The binder covers a patch of ribosomal protein eL22-like in which acidic side chains flank a hydrophobic cluster of tryptophan, tyrosine and isoleucine. It is an antibody Fv, and both of its chains reach this surface.

Target sequence: MAPKKDKKPKKSTWKFNLDLTHAVEDGIFDSGNFEQFLREKVKVNGKTGNLGNVVHIERFKNKIIVVSEKQFSKRYLKYLTKKYLKKNNLRDWLRVVASDKETYELRYFQISQDEDESESED

Starting antibody: VH: QVELVQSGAEVKKPGESLKISCKGSGYTSTYNHIGWVRQAPGKGLEWMGEINLNRGRTEYSPSFQGQVTISADKSISTAYLQWSSLKASDTAMYYCARELRPGGGLGYWGQGTLVTVSS VL: DIALTQPASVSGSPGQSITISCTGTSSSIRVIKYVSWYQQHPGKAPKLMIYEATKRPSGVSNRFSGSKSGNTASLTISGLQAEDEADYYCSSVGNNIFTHVFGGGTKLTVL

This is the structural model for those sequences.
Amino acid sequence: MAPKKDKKPKKSTWKFNLDLTHAVEDGIFDSGNFEQFLREKVKVNGKTGNLGNVVHIERFKNKIIVVSEKQFSKRYLKYLTKKYLKKNNLRDWLRVVASDKETYELRYFQISQDEDESESED
Amino acid sequence: QVELVQSGAEVKKPGESLKISCKGSGYTSTYNHIGWVRQAPGKGLEWMGEINLNRGRTEYSPSFQGQVTISADKSISTAYLQWSSLKASDTAMYYCARELRPGGGLGYWGQGTLVTVSS
Amino acid sequence: DIALTQPASVSGSPGQSITISCTGTSSSIRVIKYVSWYQQHPGKAPKLMIYEATKRPSGVSNRFSGSKSGNTASLTISGLQAEDEADYYCSSVGNNIFTHVFGGGTKLTVL
């Protein structure tokens, strides 16, 4: 567990979660590999590999937690997650869906329900 | 070496119950799903459903939902296909099969279990 | 609602090339993208010949090739041999990752 060590009451802290539970438990998704991908791909000041003490990424059970001291959008997390899904040939099977304001989850694609949304790709 | 070994042929009467098995070995993948495929005499292949051995979660083809029960015993790497009341139309060859990954195709098949249901 | 249609039979002479079609009823690109082909000799379990429309598993002869265009996937067998005489099935995903559908099968006769 990598708790947030600095409990400063800042308005400039961004925290987001990605729930990988179902995909990991079904043996489809490697959360450790994904955590490492995020560490390598998240940009700080336009540069990857530049997390320092600014962006903290950890994995707890089957969730990824991202805490940033610089502006970090929920949509940027979605973008990186989609990039990972494509790289690992999972984009056809998994969708990144908001479950609340601070959380995305992976949901299985269903052709009869999701076809037009998946085909449009944002 | 991945291998799927099925239980032996069965001769049954209508109304009897039956449970056939498929034992896997040589698994090294976290994707641990076993599917069942029916082939009636002289007919094509039909997907019946699958089970995730790790969670016990099943997914049935609509045509077979409520017609059979798919189950597993993870401790011995075995999936089961079960009927509570056989019909003559259940006469078929039943295969178990497995993918290594989603969408990768059914690369591994059991030898088949012939089930004959006649009065 | 997702179905795959194959011709009932095809035939060819030794040394020729033949093609078996597999046409989906759905317009979804996933249905054709994830087509697999299986060869089945009488009394034997099916054998995976092609997966993901065009990929060949290790140990399958390069005489077998897969292709796709529009709503149709195709299996081509070149240099036809007597042992290629078998039933051939295409398959793809159903509504989701955990479901499958099979085509009706094609009987290949080598003349």
């Amino acid at each position: 567990m990598a708790p947030k060590k600095d409990k400063k009451p800042k308005k400039s802290t961004w925290k987001f979660n990605l729930d990988l539970t179902h995909a990991v438990e079904d043996g489809i998704f490697d959360s450790g590999n994904f955590e490492q991908f995020l560490r390598e791909k998240v940009k700080v000041n336009g540069k990857t590999g530049n997390l320092g003490n600014v962006v903290h990424i950890e994995r707890f059970k089957n969730k990824i937690i991202v805490v940033s001291e610089k502006q970090f959008s929920k949509r940027y997390l979605k973008y990186l997650t989609k990039k990972y899904l494509k790289k690992n040939n999972l984009r056809d099977w998994l969708r990144v869906v908001a479950s609340d304001k601070e959380t995305y989850e992976l949901r299985y694609f269903q052709i009869s329900q999701d076809e037009d949304e998946s085909e449009s790709e944002d | 070496q991945v291998e799927l070994v099925q239980s032996g042929a069965e001769v049954k009467k209508p109304g009897e119950s039956l449970k056939i098995s498929c034992k896997g070995s040589g698994y090294t993948s976290t994707y641990n799903h076993i599917g069942w495929v029916r082939q009636a005499p002289g007919k094509g292949l039909e997907w019946m459903g699958e089970i995730n051995l790790n969670r016990g979660r099943t997914e049935y083809s609509p045509s077979f939902q409520g017609q059979v029960t798919i189950s597993a015993d993870k401790s011995i790497s075995t999936a089961y296909l079960q009927w509570s009341s056989l019909k003559a139309s259940d006469t078929a060859m039943y295969y178990c099969a497995r993918e290594l990954r989603p969408g990768g195709g059914l690369g591994y098949w059991g030898q088949g279990t012939l089930v004959t249901v006649s009065s | 609602d997702i179905a795959l249609t194959q011709p009932a039979s095809v035939s060819g002479s030794p040394g020729q090339s033949i093609t078996i079609s597999c046409t989906g009823t759905s317009s979804s690109i996933r249905v054709i993208k994830y087509v697999s082909w299986y060869q089945q000799h009488p009394g034997k379990a099916p054998k995976l010949m092609i997966y993901e429309a065009t990929k060949r598993p290790s140990g399958v002869s390069n005489r077998f090739s897969g292709s796709k265009s529009g709503n149709t996937a195709s299996l081509t067998i070149s240099g036809l041999q007597a042992e290629d005489e078998a039933d051939y099935y295409c398959s793809s995903v159903g509504n989701n990752i955990f479901t499958h559908v099979f085509g009706g099968g094609t009987k290949l006769t080598v003349l």

Antibody residues carry the prefix H: (heavy) or L: (light) and are numbered sequentially along each chain, while target residues have no prefix. Each mutant is built on and compared with the template, the best design so far, and its swaps are kept only if it comes out ahead. Every gain, loss and tie described here, like every structure, is a computed estimate rather than a measurement.

What does H:R55L + L:G94V do? In CDR-H2, H:Arg55 lies against Glu25 and Asp26 and forms salt bridges with both, while L:Gly94 in CDR-L3 only grazes Ile111.

Prediction: The mutant is a poorer predicted binder, with no reliable pose. Losing a positive charge beside two acids may hurt, as may restricting a flexible glycine position, but the effects cannot be separated.

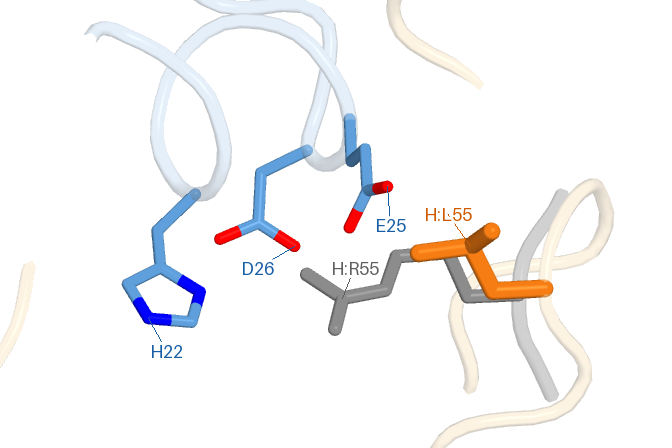
H:R55L near His22, Glu25 and Asp26, with the old side chain gray, the new one orange and target residues blue. Throughout, dashed lines are the polar contacts of just the one model drawn; the text goes by what most predictions agree on, which may be fewer bonds.

How does L:I97P fare? L:Ile97, in CDR-L3, rests against the rings of Trp93 and Tyr108.

Prediction: The swap is computed to be unfavorable. Proline reaches both rings, though H:Thr30 no longer rests on Gly27. The contacts explain little, but proline's constrained backbone may suit this loop poorly.

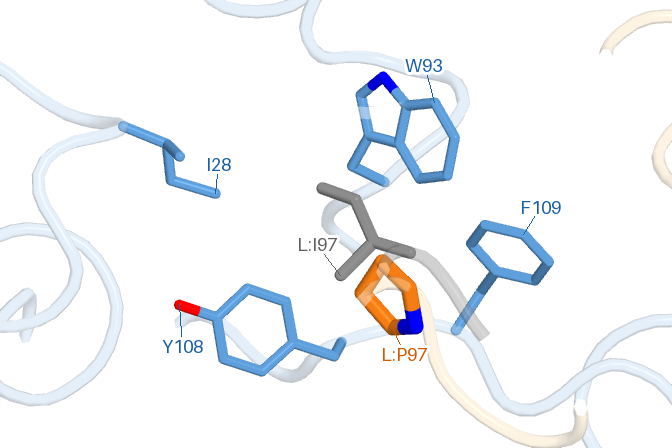
L:I97P with Ile28, Trp93, Tyr108 and Phe109.

What follows from L:R30K + L:N95G? L:Arg30 in CDR-L1 touches Asp92, Phe109 and Ile111, holding Asp92 by a salt bridge and a hydrogen bond to its backbone. L:Asn95 in CDR-L3 hydrogen-bonds to Ile111 and Ser112.

Prediction: The mutant comes out about level, so the template stays. Lysine keeps the bond to Asp92's backbone, and glycine keeps a backbone-to-backbone bond with Ile111. The salt bridge and the Ser112 bonds vanish, suggesting that they matter less.

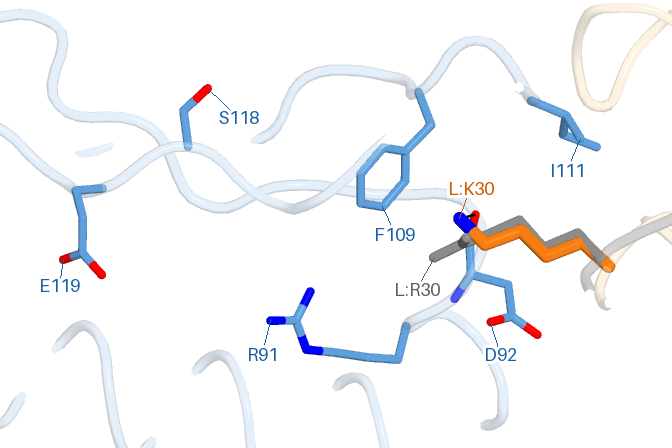
L:R30K with Arg91, Asp92, Phe109 and Ile111.

Does L:I29K matter? L:Ile29 sits in CDR-L1 and makes no lasting contact with the target.

Prediction: The mutant is far less likely to bind, by the model, and its placement is uncertain. Isoleucine may anchor the loop from within, where a charge would be hard to bury.

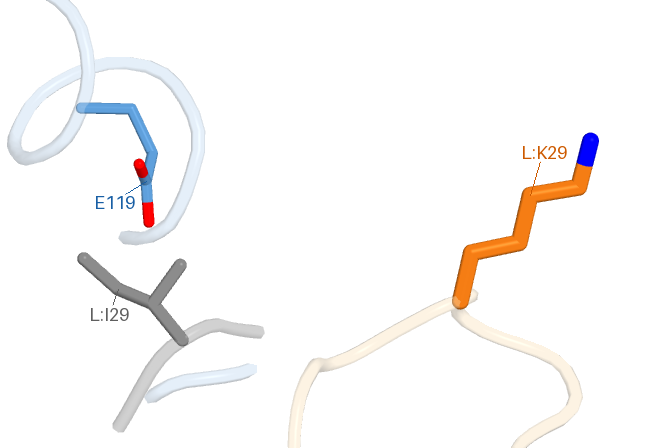
L:I29K near Glu119, with the mutant laid onto the template's pose.

What is the effect of H:R57D + L:R30W? H:Arg57 in CDR-H2 forms a salt bridge with Asp26, and L:Arg30 forms one with Asp92 while touching Phe109 and Ile111.

Prediction: The pair is predicted to destabilize the complex, and no dependable structure emerges. Aspartate probably repels Asp26, and tryptophan may fit badly, though neither is tested alone.

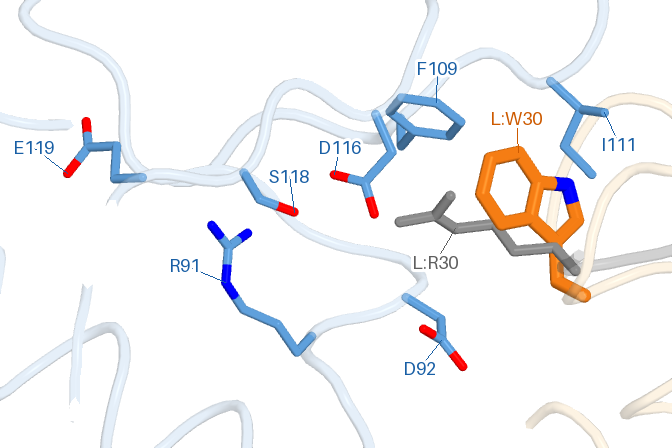
L:R30W with Arg91, Asp92, Phe109 and Ile111.

How does H:R57H + L:Y34G compare? H:Arg57 pairs with Asp26, while L:Tyr34 in CDR-L1 hydrogen-bonds to Asp92 and lies against it and Trp93.

Prediction: It comes out far behind, and the model cannot place it with confidence. Mostly neutral histidine is a weak substitute for arginine, and glycine offers neither ring nor hydroxyl, so both swaps could contribute.

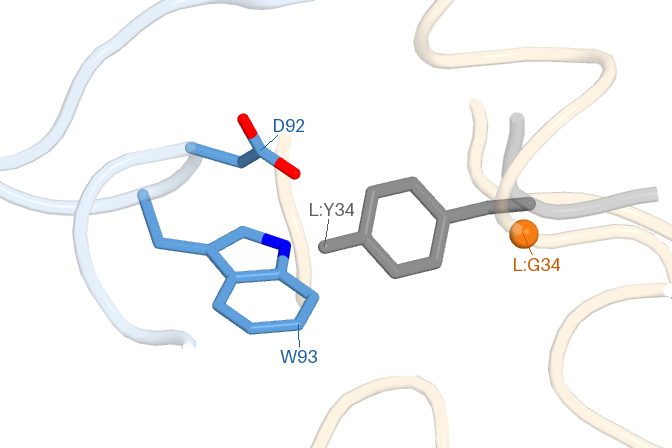
L:Y34G with Asp92 and Trp93.

What happens with L:I97V, which trims one carbon from the side chain touching Trp93 and Tyr108?

Prediction: The swap is computed to be roughly neutral and is not kept. Valine meets both rings, L:Asn95 gains contact with Gln110, and H:Thr30 eases off Gly27. A smaller branched side chain apparently suffices.

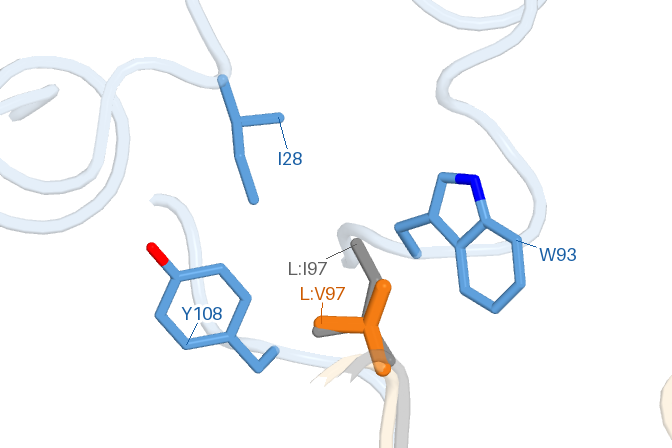
L:I97V with Ile28, Trp93 and Tyr108.

What does the added hydroxyl of L:F98Y do? L:Phe98 in CDR-L3 sits among Asp26, Ile28 and Tyr108.

Prediction: The mutant is a poorer predicted binder. Tyrosine hydrogen-bonds to Asp26 and Tyr108 but leaves Ile28, and L:Lys33 loses its packing against Asp92. The new bonds may not repay the cost of desolvating the hydroxyl and giving up hydrophobic contact.

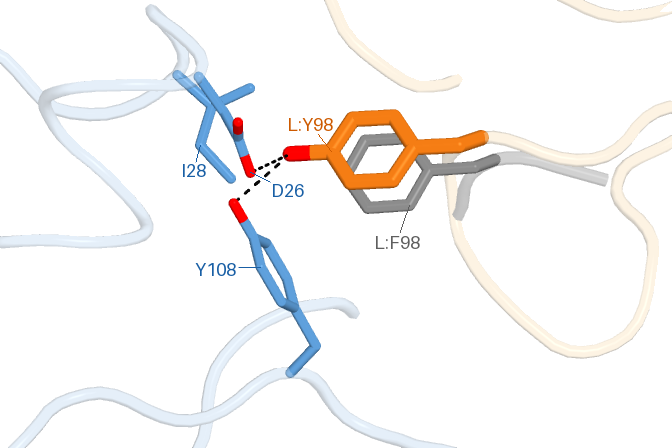
L:F98Y with Asp26, Ile28 and Tyr108.

How does the complex respond to H:Y31H? H:Tyr31 in CDR-H1 covers Gly27 and Ile28.

Prediction: The swap is computed to be strongly unfavorable, leaving no trustworthy pose. Histidine's smaller, more polar ring probably covers this nonpolar stretch less well.

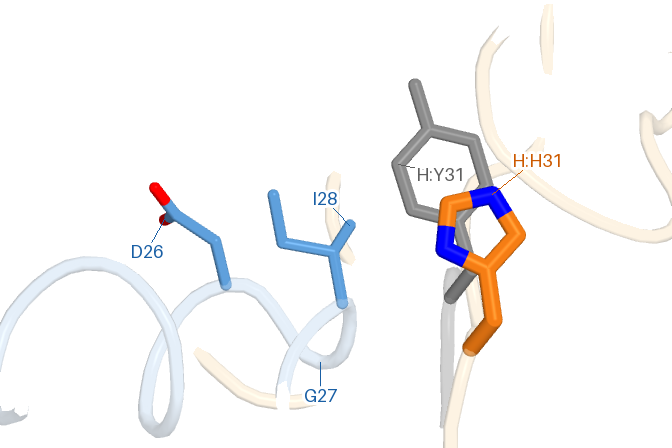
H:Y31H with Asp26, Gly27 and Ile28.

What about L:I97Y, which puts a ring where isoleucine meets Trp93 and Tyr108?

Prediction: The mutant is less likely to bind, by the model, and its contacts cannot be read reliably. Since valine is tolerated, tyrosine may be too bulky or too polar here.

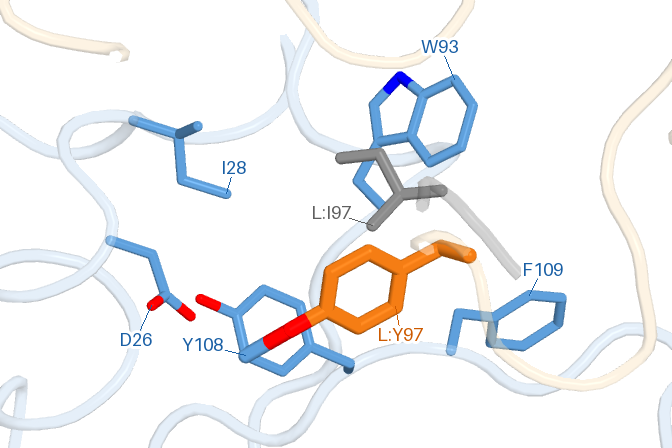
L:I97Y with Asp26, Ile28, Trp93, Tyr108 and Phe109.

What does L:N96L change? L:Asn96 in CDR-L3 only brushes Phe109.

Prediction: The mutant comes out ahead and becomes the template. Leucine settles against Gln110, while H:Thr30 lets go of Gly27 and L:Arg30 leaves Phe109. Added packing at a little-used position plausibly outweighs those losses.

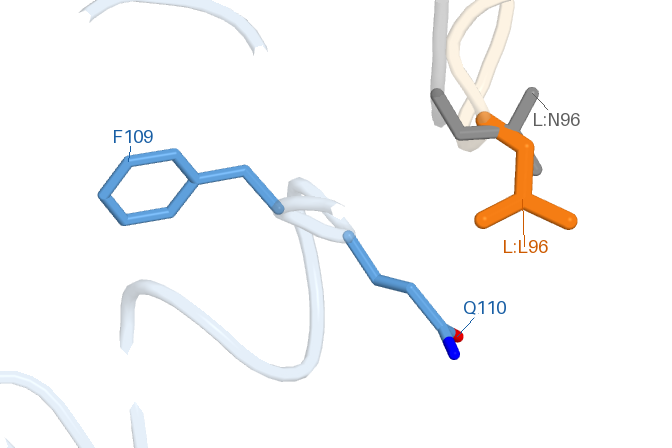
L:N96L with Phe109 and Gln110.

How does L:N95S + L:I97Y fare on this template? L:Asn95 hydrogen-bonds to Ile111 and Ser112, and L:Ile97 contacts Trp93 and Tyr108.

Prediction: It is a much poorer predicted binder. Serine retains only the backbone-to-backbone bond with Ile111. Tyrosine touches both rings and reaches Ile28, which L:Phe98 loses, and contacts gained elsewhere with Gly27 and Ile111 do not compensate. Crowding would fit the result for L:I97Y alone, though serine may add to the cost.

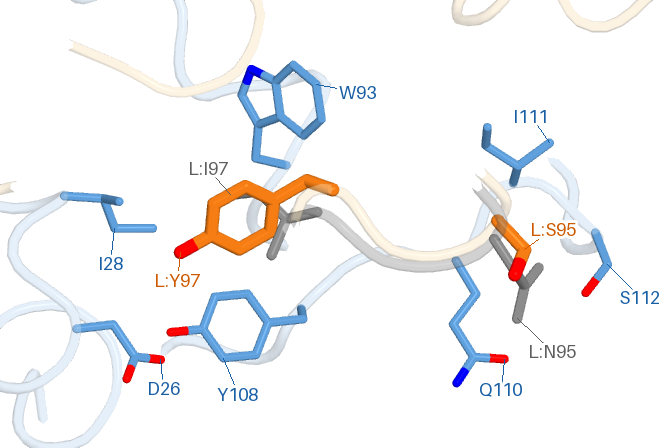
L:N95S + L:I97Y with Ile28, Trp93, Tyr108, Ile111 and Ser112.

What comes of H:Y31D + L:Y34W? H:Tyr31 lies over Gly27 and Ile28, and L:Tyr34 bonds to Asp92 and leans on Trp93.

Prediction: The pair is predicted to destabilize the complex greatly, and no clear pose results. Aspartate brings negative charge toward an acidic region, while tryptophan adds bulk and lacks the hydroxyl. Either could be responsible.

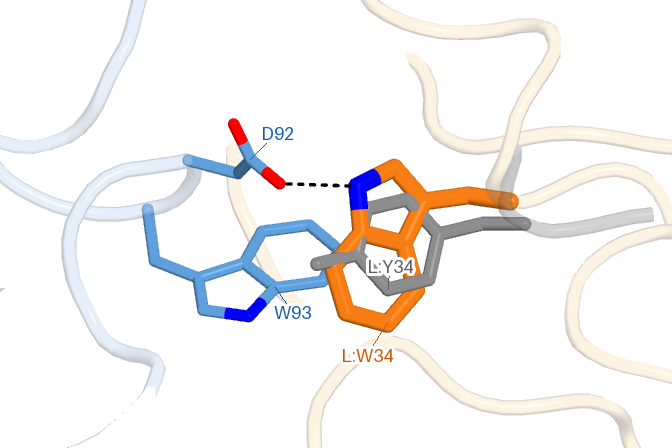
L:Y34W with Asp92 and Trp93.

Where does L:R30Y land? In the current template, L:Arg30 simply rests against Asp92.

Prediction: It comes out behind. Tyrosine touches Asp92 and Phe109, but L:Lys33 no longer presses against Asp92. With lysine tolerated in an earlier pair, a flexible, positive side chain seems to suit this acidic neighborhood.

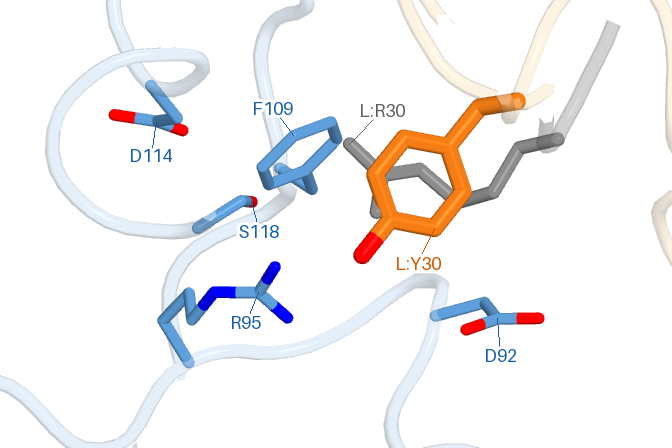
L:R30Y with Asp92, Arg95, Phe109, Asp114 and Ser118.

What does H:R55T + L:V93I do? H:Arg55 lies against Glu25 and forms salt bridges with it and Asp26, while L:Val93 in CDR-L3 touches Trp93.

Prediction: The pair is predicted to stabilize the complex, and both swaps join L:N96L in the template. Threonine stays against Glu25, and isoleucine spans Trp93 and Ile111. H:Arg57 adds a salt bridge to Glu25, and L:Arg30 regains its Asp92 salt bridge and Phe109 contact. H:Arg57 may cover for the lost charge while isoleucine fills space, but neither swap can be credited alone.

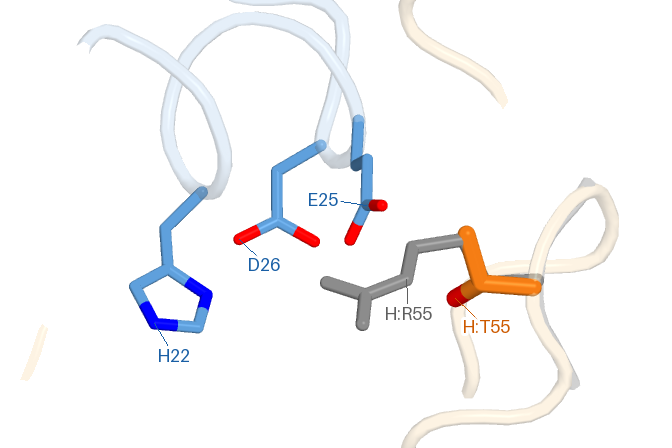
H:R55T with His22, Glu25 and Asp26.

How does L:S28I + L:Y34T compare? L:Ser28 in CDR-L1 hydrogen-bonds to Glu115, and L:Tyr34 bonds to Asp92 while contacting it and Trp93.

Prediction: The mutant is far less likely to bind, by the model. Isoleucine finds no stable partner, and threonine reaches only Trp93. L:Arg30 loses its hydrogen bond and packing with Asp92, and H:Pro102 in CDR-H3 parts from Trp93. The tyrosine may organize this region, although the lost Glu115 bond could also count.

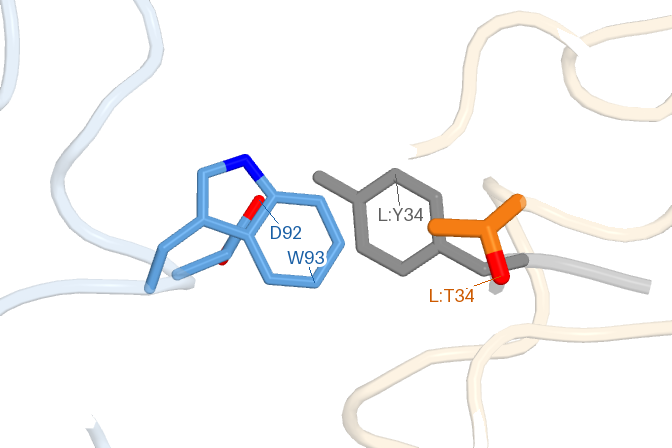
L:Y34T with Asp92 and Trp93.

What does L:F98Y do in the present template, where L:Phe98 still contacts Asp26, Ile28 and Tyr108?

Prediction: The swap is computed to be strongly unfavorable. Tyrosine keeps only Tyr108 and forms no hydrogen bond to the target. H:His33 and H:Asn52 lose their bonds to the backbones of Asp26 and Glu25, and H:Tyr31 leaves Gly27, although H:Thr30 now touches Gly27 and L:Tyr34 bonds to Trp93. The hydroxyl seems to disturb the neighboring heavy-chain contacts.

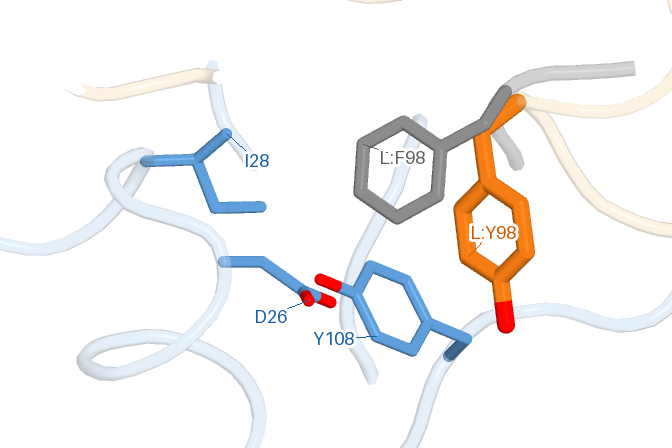
L:F98Y with Asp26, Ile28 and Tyr108.

The best design overall carries H:R55T + L:V93I + L:N96L. It is a far better predicted binder than the starting antibody, and its interface is modelled with moderate confidence.

Final antibody: VH: QVELVQSGAEVKKPGESLKISCKGSGYTSTYNHIGWVRQAPGKGLEWMGEINLNTGRTEYSPSFQGQVTISADKSISTAYLQWSSLKASDTAMYYCARELRPGGGLGYWGQGTLVTVSS VL: DIALTQPASVSGSPGQSITISCTGTSSSIRVIKYVSWYQQHPGKAPKLMIYEATKRPSGVSNRFSGSKSGNTASLTISGLQAEDEADYYCSSIGNLIFTHVFGGGTKLTVL

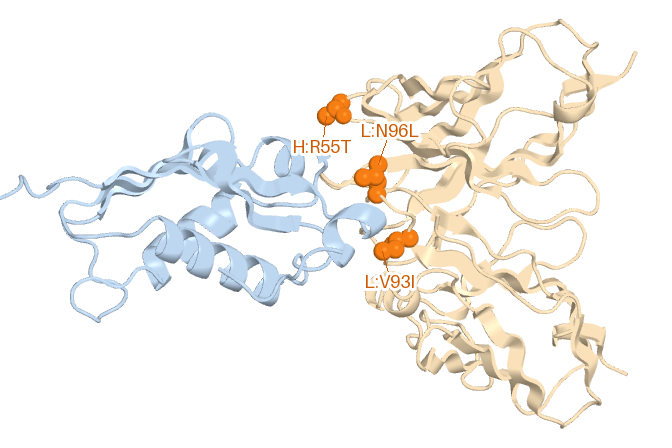
The final complex, with the target pale blue, the binder pale orange and side chains that differ from the start as orange spheres.

Against this target, the predictions favor closely fitting nonpolar side chains in CDR-L3. These are L:Ile93 against Trp93 and Ile111, L:Leu96 against Gln110, isoleucine or valine at L:97 against Trp93 and Tyr108, and L:Phe98 against Ile28 and Tyr108. They also favor keeping H:Tyr31 over Gly27 and Ile28, and L:Tyr34 at Asp92 and Trp93, although the latter is only ever changed alongside another swap.

On the acidic flanks, they favor H:Arg57 facing Glu25 and Asp26, and a positive side chain at L:30 facing Asp92. Not every salt bridge appears necessary, since threonine serves at H:55 when paired with L:Ile93, and at L:95 the backbone bond to Ile111 may matter more than the side chain. The predictions disfavor proline or tyrosine at L:97, tyrosine at L:30 or L:98, histidine at H:31, and lysine at L:29, even though the isoleucine there has no lasting contact with the target.